Student: A glycine in a surface loop lies amid the site where this nanobody meets its target, holo-[acyl-carrier-protein] synthase from the Terrabacteria group. Numbering is sequential along each chain.

Target: MIIGVGIDVVDIARFGETLHRTPALLDRLFTEEERGLGIASLAARFATKEALAKALGAPVGLHWTDARVVTNDDGKPSLEIGGSVQARANDLGVDSFHVSMSHDAGVASAIVIAEG

Starting nanobody: QVQLVETGGGLVQPGGSLRLSCTASGFTFSEYHMNWVRQAPGKGLEWLSGIDDDGSSTYYADSVKGRFTISRDNAKNTLYLQMNSLQPDDTAVYFCAKADRFGKPVTPGDKGAIWGQGTQVTVSS

How do they fit together?

Tutor: Every structure and outcome here is computed, and none is a measured affinity. That glycine, target Gly38, makes a backbone hydrogen bond with binder Glu31 in CDR1. Asp53 in the binder's CDR2 lies near target Ala40 and Ser41, while Arg101 and Phe102 in CDR3 reach toward the helical surface around target Leu26.

Student: Does p.Asp53Tyr with p.Arg101Gly help or hurt the binder?

Tutor: It is predicted to hurt. Binder Asp53 hydrogen-bonds to target Ser41 and the backbone of Ala40 and Ser41, while binder Arg101 forms a salt bridge with target Asp27. The swaps remove both charged groups, so either could be responsible. The design has no reliable pose from which to read new contacts.

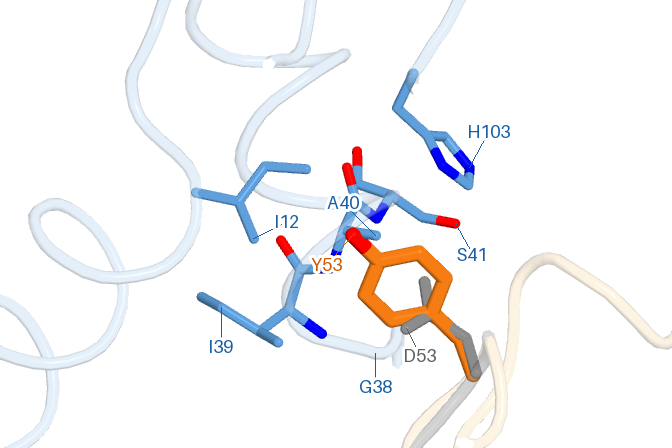
The p.Asp53Tyr swap is laid onto the earlier pose, with the old side chain gray, the new one orange, and target residues including Gly38, Ala40 and Ser41 blue. The close-ups each come from a single predicted structure, whose polar contacts are dashed; the text counts only contacts that most of the models share.

Student: Does the design with p.Tyr32Phe and p.Arg101Asn bind more tightly than the start?

Tutor: No, predicted binding is weaker. Binder Tyr32, in CDR1, rests against target Gly36 and Leu37, and phenylalanine keeps its ring but lacks the hydroxyl. Asparagine at 101 is shorter than arginine and neutral. The new placement is uncertain, and this design cannot separate the swaps.

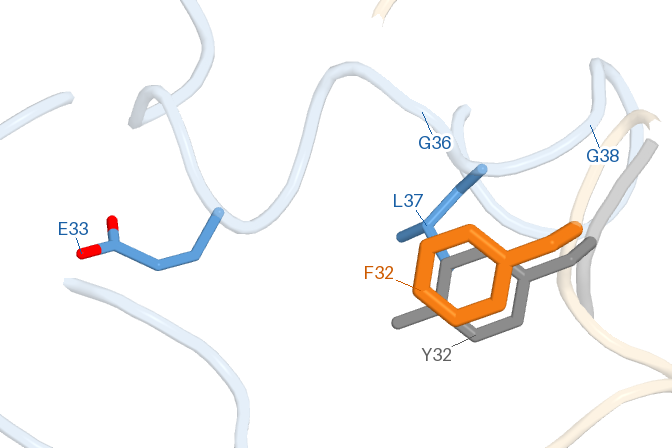
The p.Tyr32Phe swap appears with target Gly36, Leu37 and Gly38.

Student: Would p.Asp53Arg with p.Ala99Gln strengthen the grip?

Tutor: No, the modelled grip weakens, and no dependable pose emerges. Arginine puts a long, positive side chain where binder Asp53 fits against target Gly38 and Ala40, plausibly a poor match. But glutamine also adds bulk in CDR3, where Ala99 only grazes target Gly36.

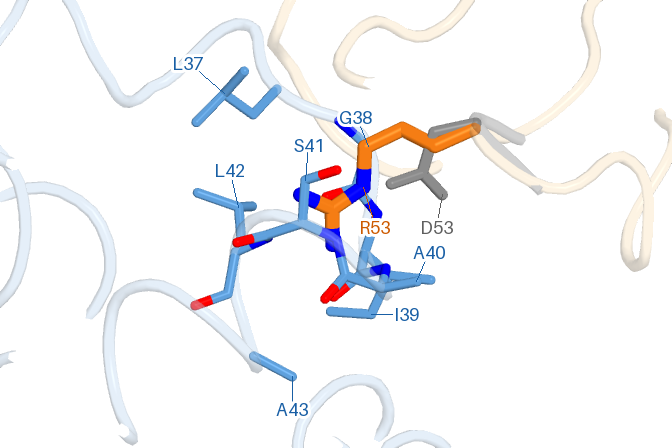
The p.Asp53Arg swap is overlaid on the earlier pose beside target Gly38, Ala40 and Ser41.

Student: With p.Asp53Leu and p.Phe102Leu, is binding tightened or loosened?

Tutor: Loosened, by the look of the prediction. Binder Phe102 nestles among target Leu19, His20, Leu26, Ile39 and Leu42, a largely hydrophobic patch that leucine may fill less well. At 53, a leucine side chain cannot hydrogen-bond. Without a settled pose, both explanations are inferences.

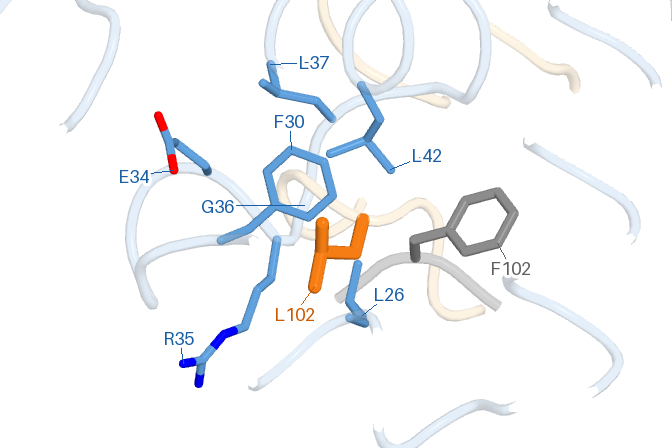
The p.Phe102Leu swap is placed on the earlier pose near target Leu26, Arg35 and Leu42.

Student: Would ordering p.Glu31Tyr with p.Phe102Ser give me a better binder?

Tutor: No, a worse one is predicted. Binder Glu31 forms a salt bridge with target Arg45 and a hydrogen bond with Thr71. Tyrosine gives up that charge, and serine at 102 offers the hydrophobic patch only a small polar group. Either might matter, but the new contacts are unresolved.

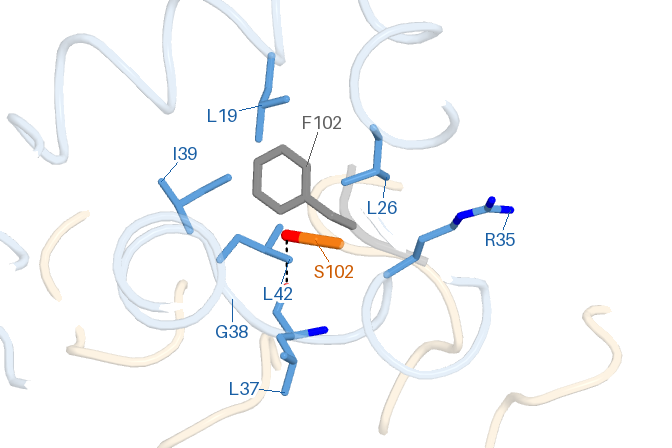
The p.Phe102Ser swap is shown with target Leu19, Leu26, Ile39 and Leu42.

Student: Does p.His33Ala with p.Arg101Tyr weaken or strengthen the association?

Tutor: It weakens the computed association. Binder His33, in CDR1, merely brushes target Gly36 and Gly38, whereas binder Arg101 lies against target Leu26 and pairs with Asp27. That makes the arginine swap the likelier cause, though neither is isolated and the pose is unclear.

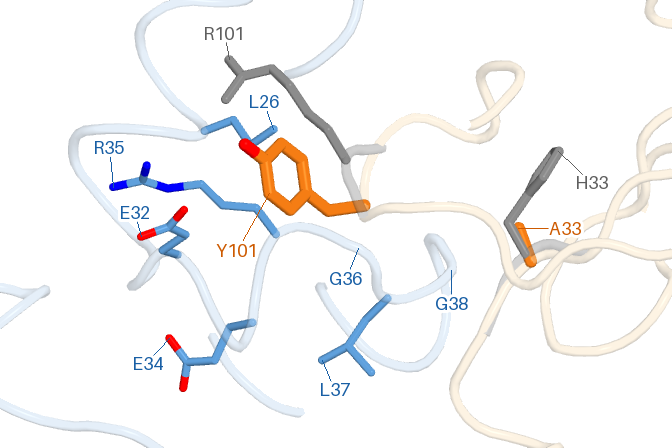
The p.Arg101Tyr and p.His33Ala swaps are overlaid on the earlier pose with target Leu26, Arg35, Gly36 and Gly38.

Student: Does p.Arg101Asn alone help or hurt?

Tutor: It hurts predicted binding and leaves no trustworthy pose. Binder Arg101 sits near the like charge of target Arg35, yet a neutral replacement brings no net benefit. Its reach and its pairing with target Asp27 probably outweigh that repulsion.

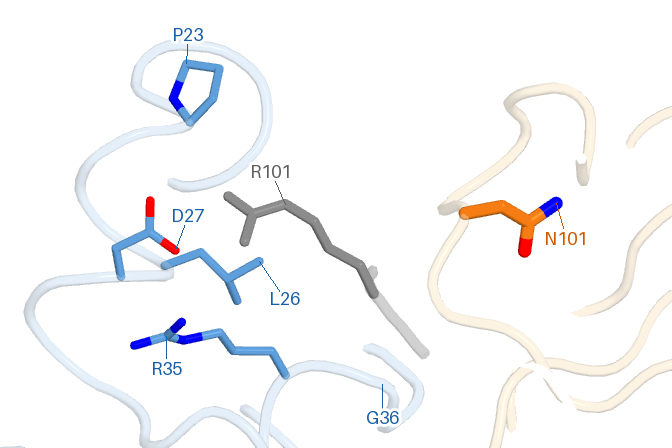
The p.Arg101Asn swap is laid onto the earlier pose near target Leu26, Asp27 and Arg35.

Student: Does the p.Asp53Thr design bind more tightly?

Tutor: No, binding is expected to be weaker, so the start remains the best design so far. Backbone amides at the beginning of a helix, as around target Ala40 and Ser41, generally welcome a carboxylate. Neutral, branched threonine probably substitutes poorly, although its position is undetermined.

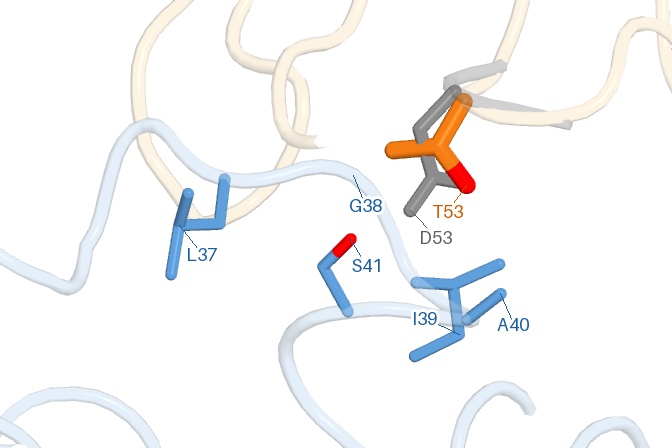
The p.Asp53Thr swap is set on the earlier pose beside target Gly38, Ala40 and Ser41.

Student: Would p.Tyr32Leu, p.His33Asn and p.Phe102Tyr together strengthen the grip?

Tutor: Yes, the predicted grip is far stronger, and this becomes the best design so far. Binder Leu32 touches target Leu37 but no longer Gly36, and binder Asn33 settles against target Gly38. Binder Tyr102 keeps phenylalanine's hydrophobic neighbors and backbone hydrogen bond to target Arg35, but loses His20.

Elsewhere, binder Asp54 and Lys98 gain contact with target Ala40 and Gly36, respectively. Binder Arg101 shifts its packing from target Leu26 to Arg35, and binder Thr28 loses its hydrogen bond to target Thr71. These contacts do not readily explain so large a gain, and no single swap can take the credit.

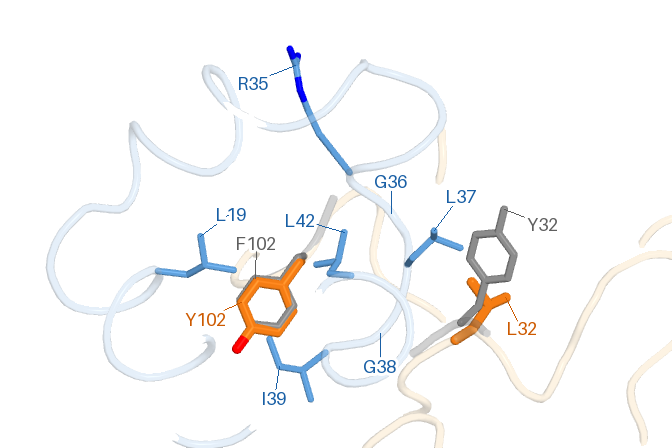
The p.Phe102Tyr and p.Tyr32Leu swaps appear with target Leu19, Arg35, Leu37, Ile39 and Leu42.

Student: Starting from that design, do p.Asp53Tyr, p.Asp100Gly and p.Tyr102Lys tighten or loosen binding?

Tutor: They loosen modelled binding greatly, with no convincing pose. Lysine would bring charge to the hydrophobic patch, and tyrosine at 53 removes the carboxylate facing target Ser41. Binder Asp100 hardly meets target Gly36, though glycine could make CDR3 floppier. Their shares of the loss are unknown.

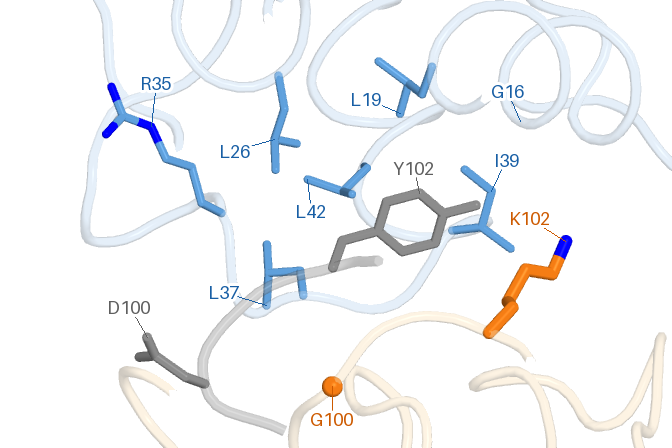
The p.Tyr102Lys and p.Asp100Gly swaps are overlaid on the earlier pose with target Leu19, Arg35, Ile39 and Leu42.

Student: Would ordering p.Tyr102Trp give me a better binder than I have now?

Tutor: No, a far worse one, according to the prediction. Binder Tyr102 fits among target Leu19, Leu26, Ile39 and Leu42, and being aromatic is apparently not enough to replace it. Tryptophan may be too large or differently shaped, but there is no firm pose to confirm a clash.

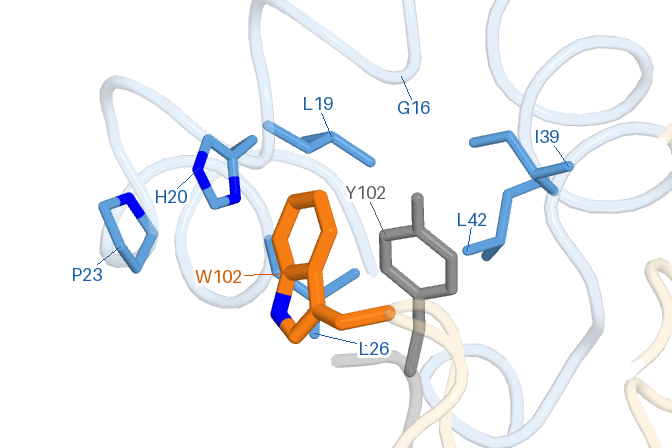
The p.Tyr102Trp swap is placed on the earlier pose among target Leu19, Leu26, Ile39 and Leu42.

Student: Does p.Arg101Tyr alone weaken or strengthen the association?

Tutor: It sharply weakens the predicted association. Binder Arg101 here leans on target Arg35 and bridges to Asp27. Tyrosine's placement is uncertain, but like asparagine it cannot form that salt bridge, which suggests that bulk is no substitute for the charge.

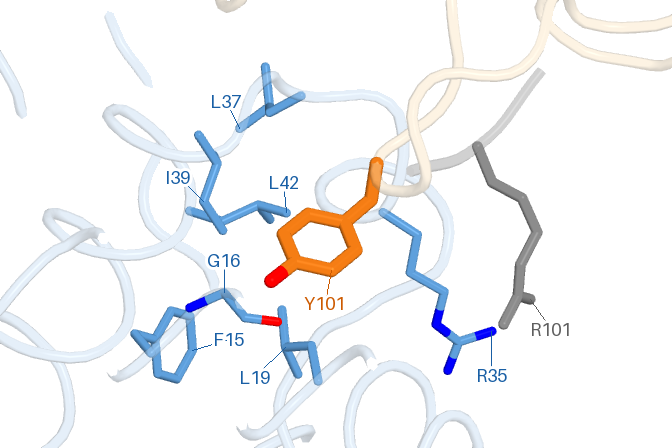
The p.Arg101Tyr swap is laid onto the earlier pose with target Leu19, Arg35 and Leu37.

Student: Do p.Asp53Trp, p.Asp54Leu and p.Tyr102Phe help or hurt?

Tutor: They hurt computed binding badly, leaving the pose unresolved. Binder Asp53 and Asp54 both touch target Ala40, and hydrophobic replacements would probably disrupt the hydrogen bonding there. Phenylalanine fits its patch in the starting design, so this combined loss does not establish the worth of tyrosine's hydroxyl.

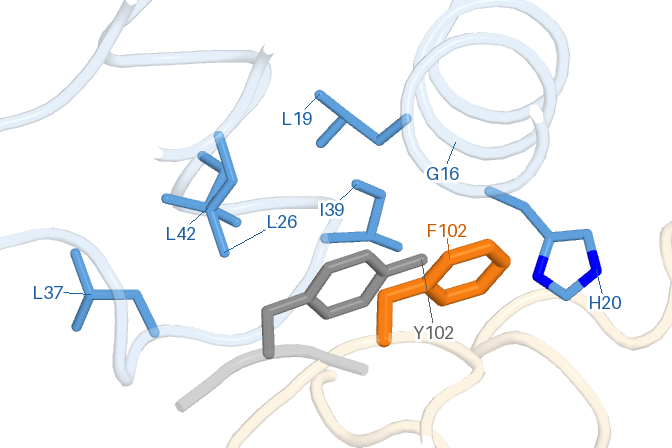
The p.Tyr102Phe swap is shown with target Leu19, His20, Leu26, Ile39 and Leu42.

Student: With p.Asp53Asn, p.Asp100Arg and p.Tyr102Gln, is binding tighter than in the best design so far?

Tutor: No, it is predicted to be much weaker. Asparagine keeps aspartate's shape near target Ser41 but drops the charge, glutamine takes the ring away from the hydrophobic patch, and arginine reverses a charge near target Gly36. With no reliable pose, the cause stays open, and none of these swaps is kept.

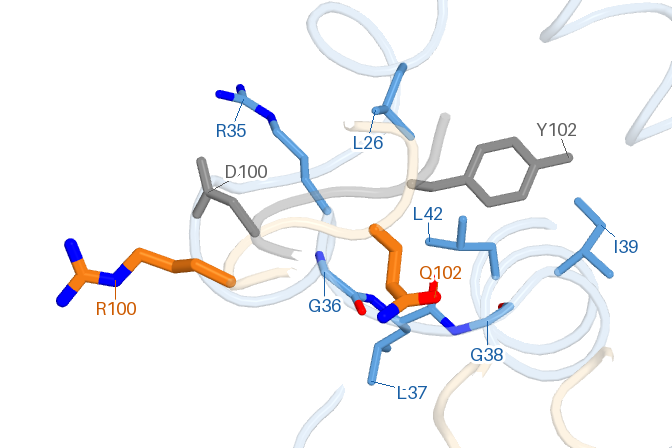
The p.Tyr102Gln and p.Asp100Arg swaps are set on the earlier pose near target Leu26, Arg35, Gly36 and Ile39.

Student: Would p.Leu32Tyr strengthen the grip?

Tutor: Yes, it strengthens predicted binding and gives the best design so far. Back at its starting identity, binder Tyr32 covers target Gly36 as well as Leu37, while binder Lys98 loses its contact with Gly36. A flat ring plausibly suits the exposed glycine backbone. The earlier gain therefore probably comes despite the leucine.

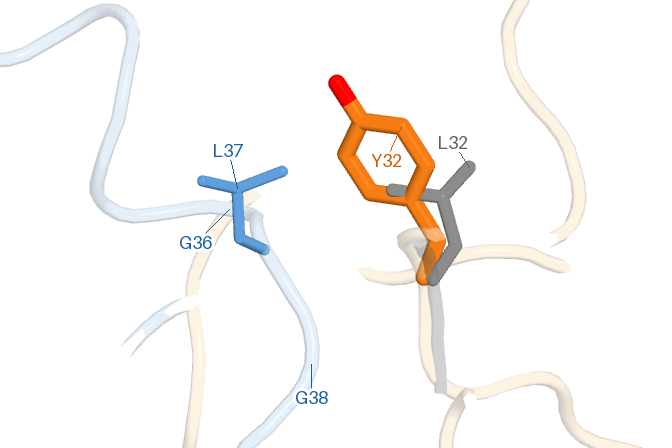
The p.Leu32Tyr swap appears beside target Gly36, Leu37 and Gly38.

Student: With p.Asn33Ala and p.Asp100Ala added, is binding tightened or loosened?

Tutor: Tightened, going by the prediction, so both swaps stay. Binder Asn33 by now only skims target Gly38 and Ile39, and Ala33 skims just Gly38. Binder position 100 grazes target Gly36 before and after, and binder Asp52 loses contact with target Ile39. The contacts do not explain the gain, though shedding poorly partnered polar groups might contribute.

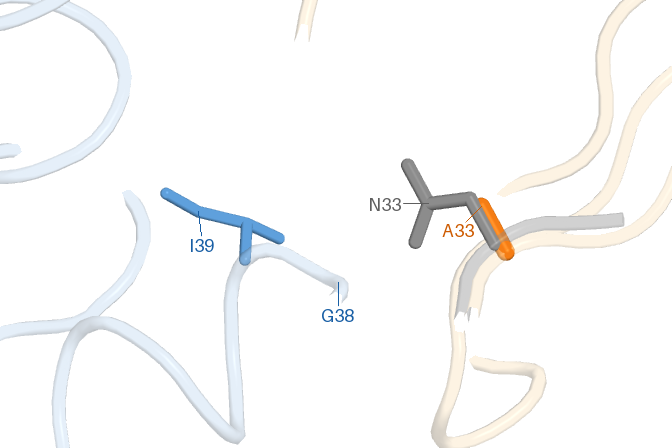
The p.Asn33Ala swap is shown with target Gly38 and Ile39.

Student: Which design is best overall?

Tutor: The one differing from the start by p.His33Ala, p.Asp100Ala and p.Phe102Tyr. It is predicted to bind far better than the start, and its interface is modelled with confidence.

Final nanobody: QVQLVETGGGLVQPGGSLRLSCTASGFTFSEYAMNWVRQAPGKGLEWLSGIDDDGSSTYYADSVKGRFTISRDNAKNTLYLQMNSLQPDDTAVYFCAKAARYGKPVTPGDKGAIWGQGTQVTVSS

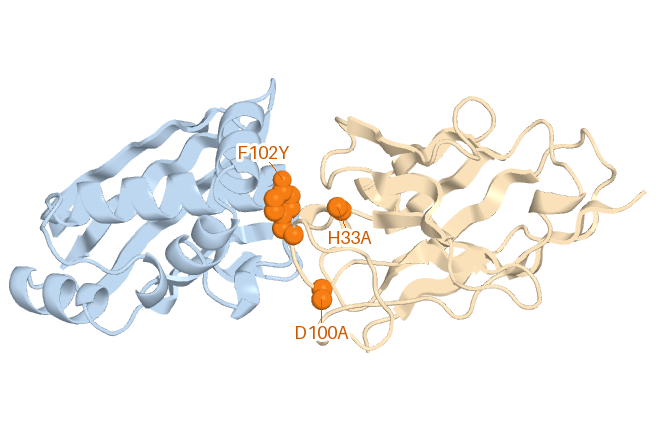
The whole final complex shows the target in pale blue and the binder in pale orange, with side chains that differ from the start as orange spheres.

Student: What does this target want from a binder?

Tutor: The predictions favor a small carboxylate at binder position 53 for target Ser41 and the backbone of Ile39 through Ser41, and arginine at 101 for target Asp27. They prefer tyrosine to leucine at binder position 32, over target Gly36 and Leu37. The leading designs put binder Tyr102 against target Leu19, Ile39 and Leu42, though its advantage over phenylalanine is never isolated. Binder Glu31 pairs with target Arg45 and the Gly38 backbone, but is never swapped alone.

At the lightly touching binder positions 33 and 100, the predictions favor alanines as a pair. They argue against replacing Asp53, removing the charge at 101, or putting tryptophan at 102, and, less directly, against nonaromatic side chains there.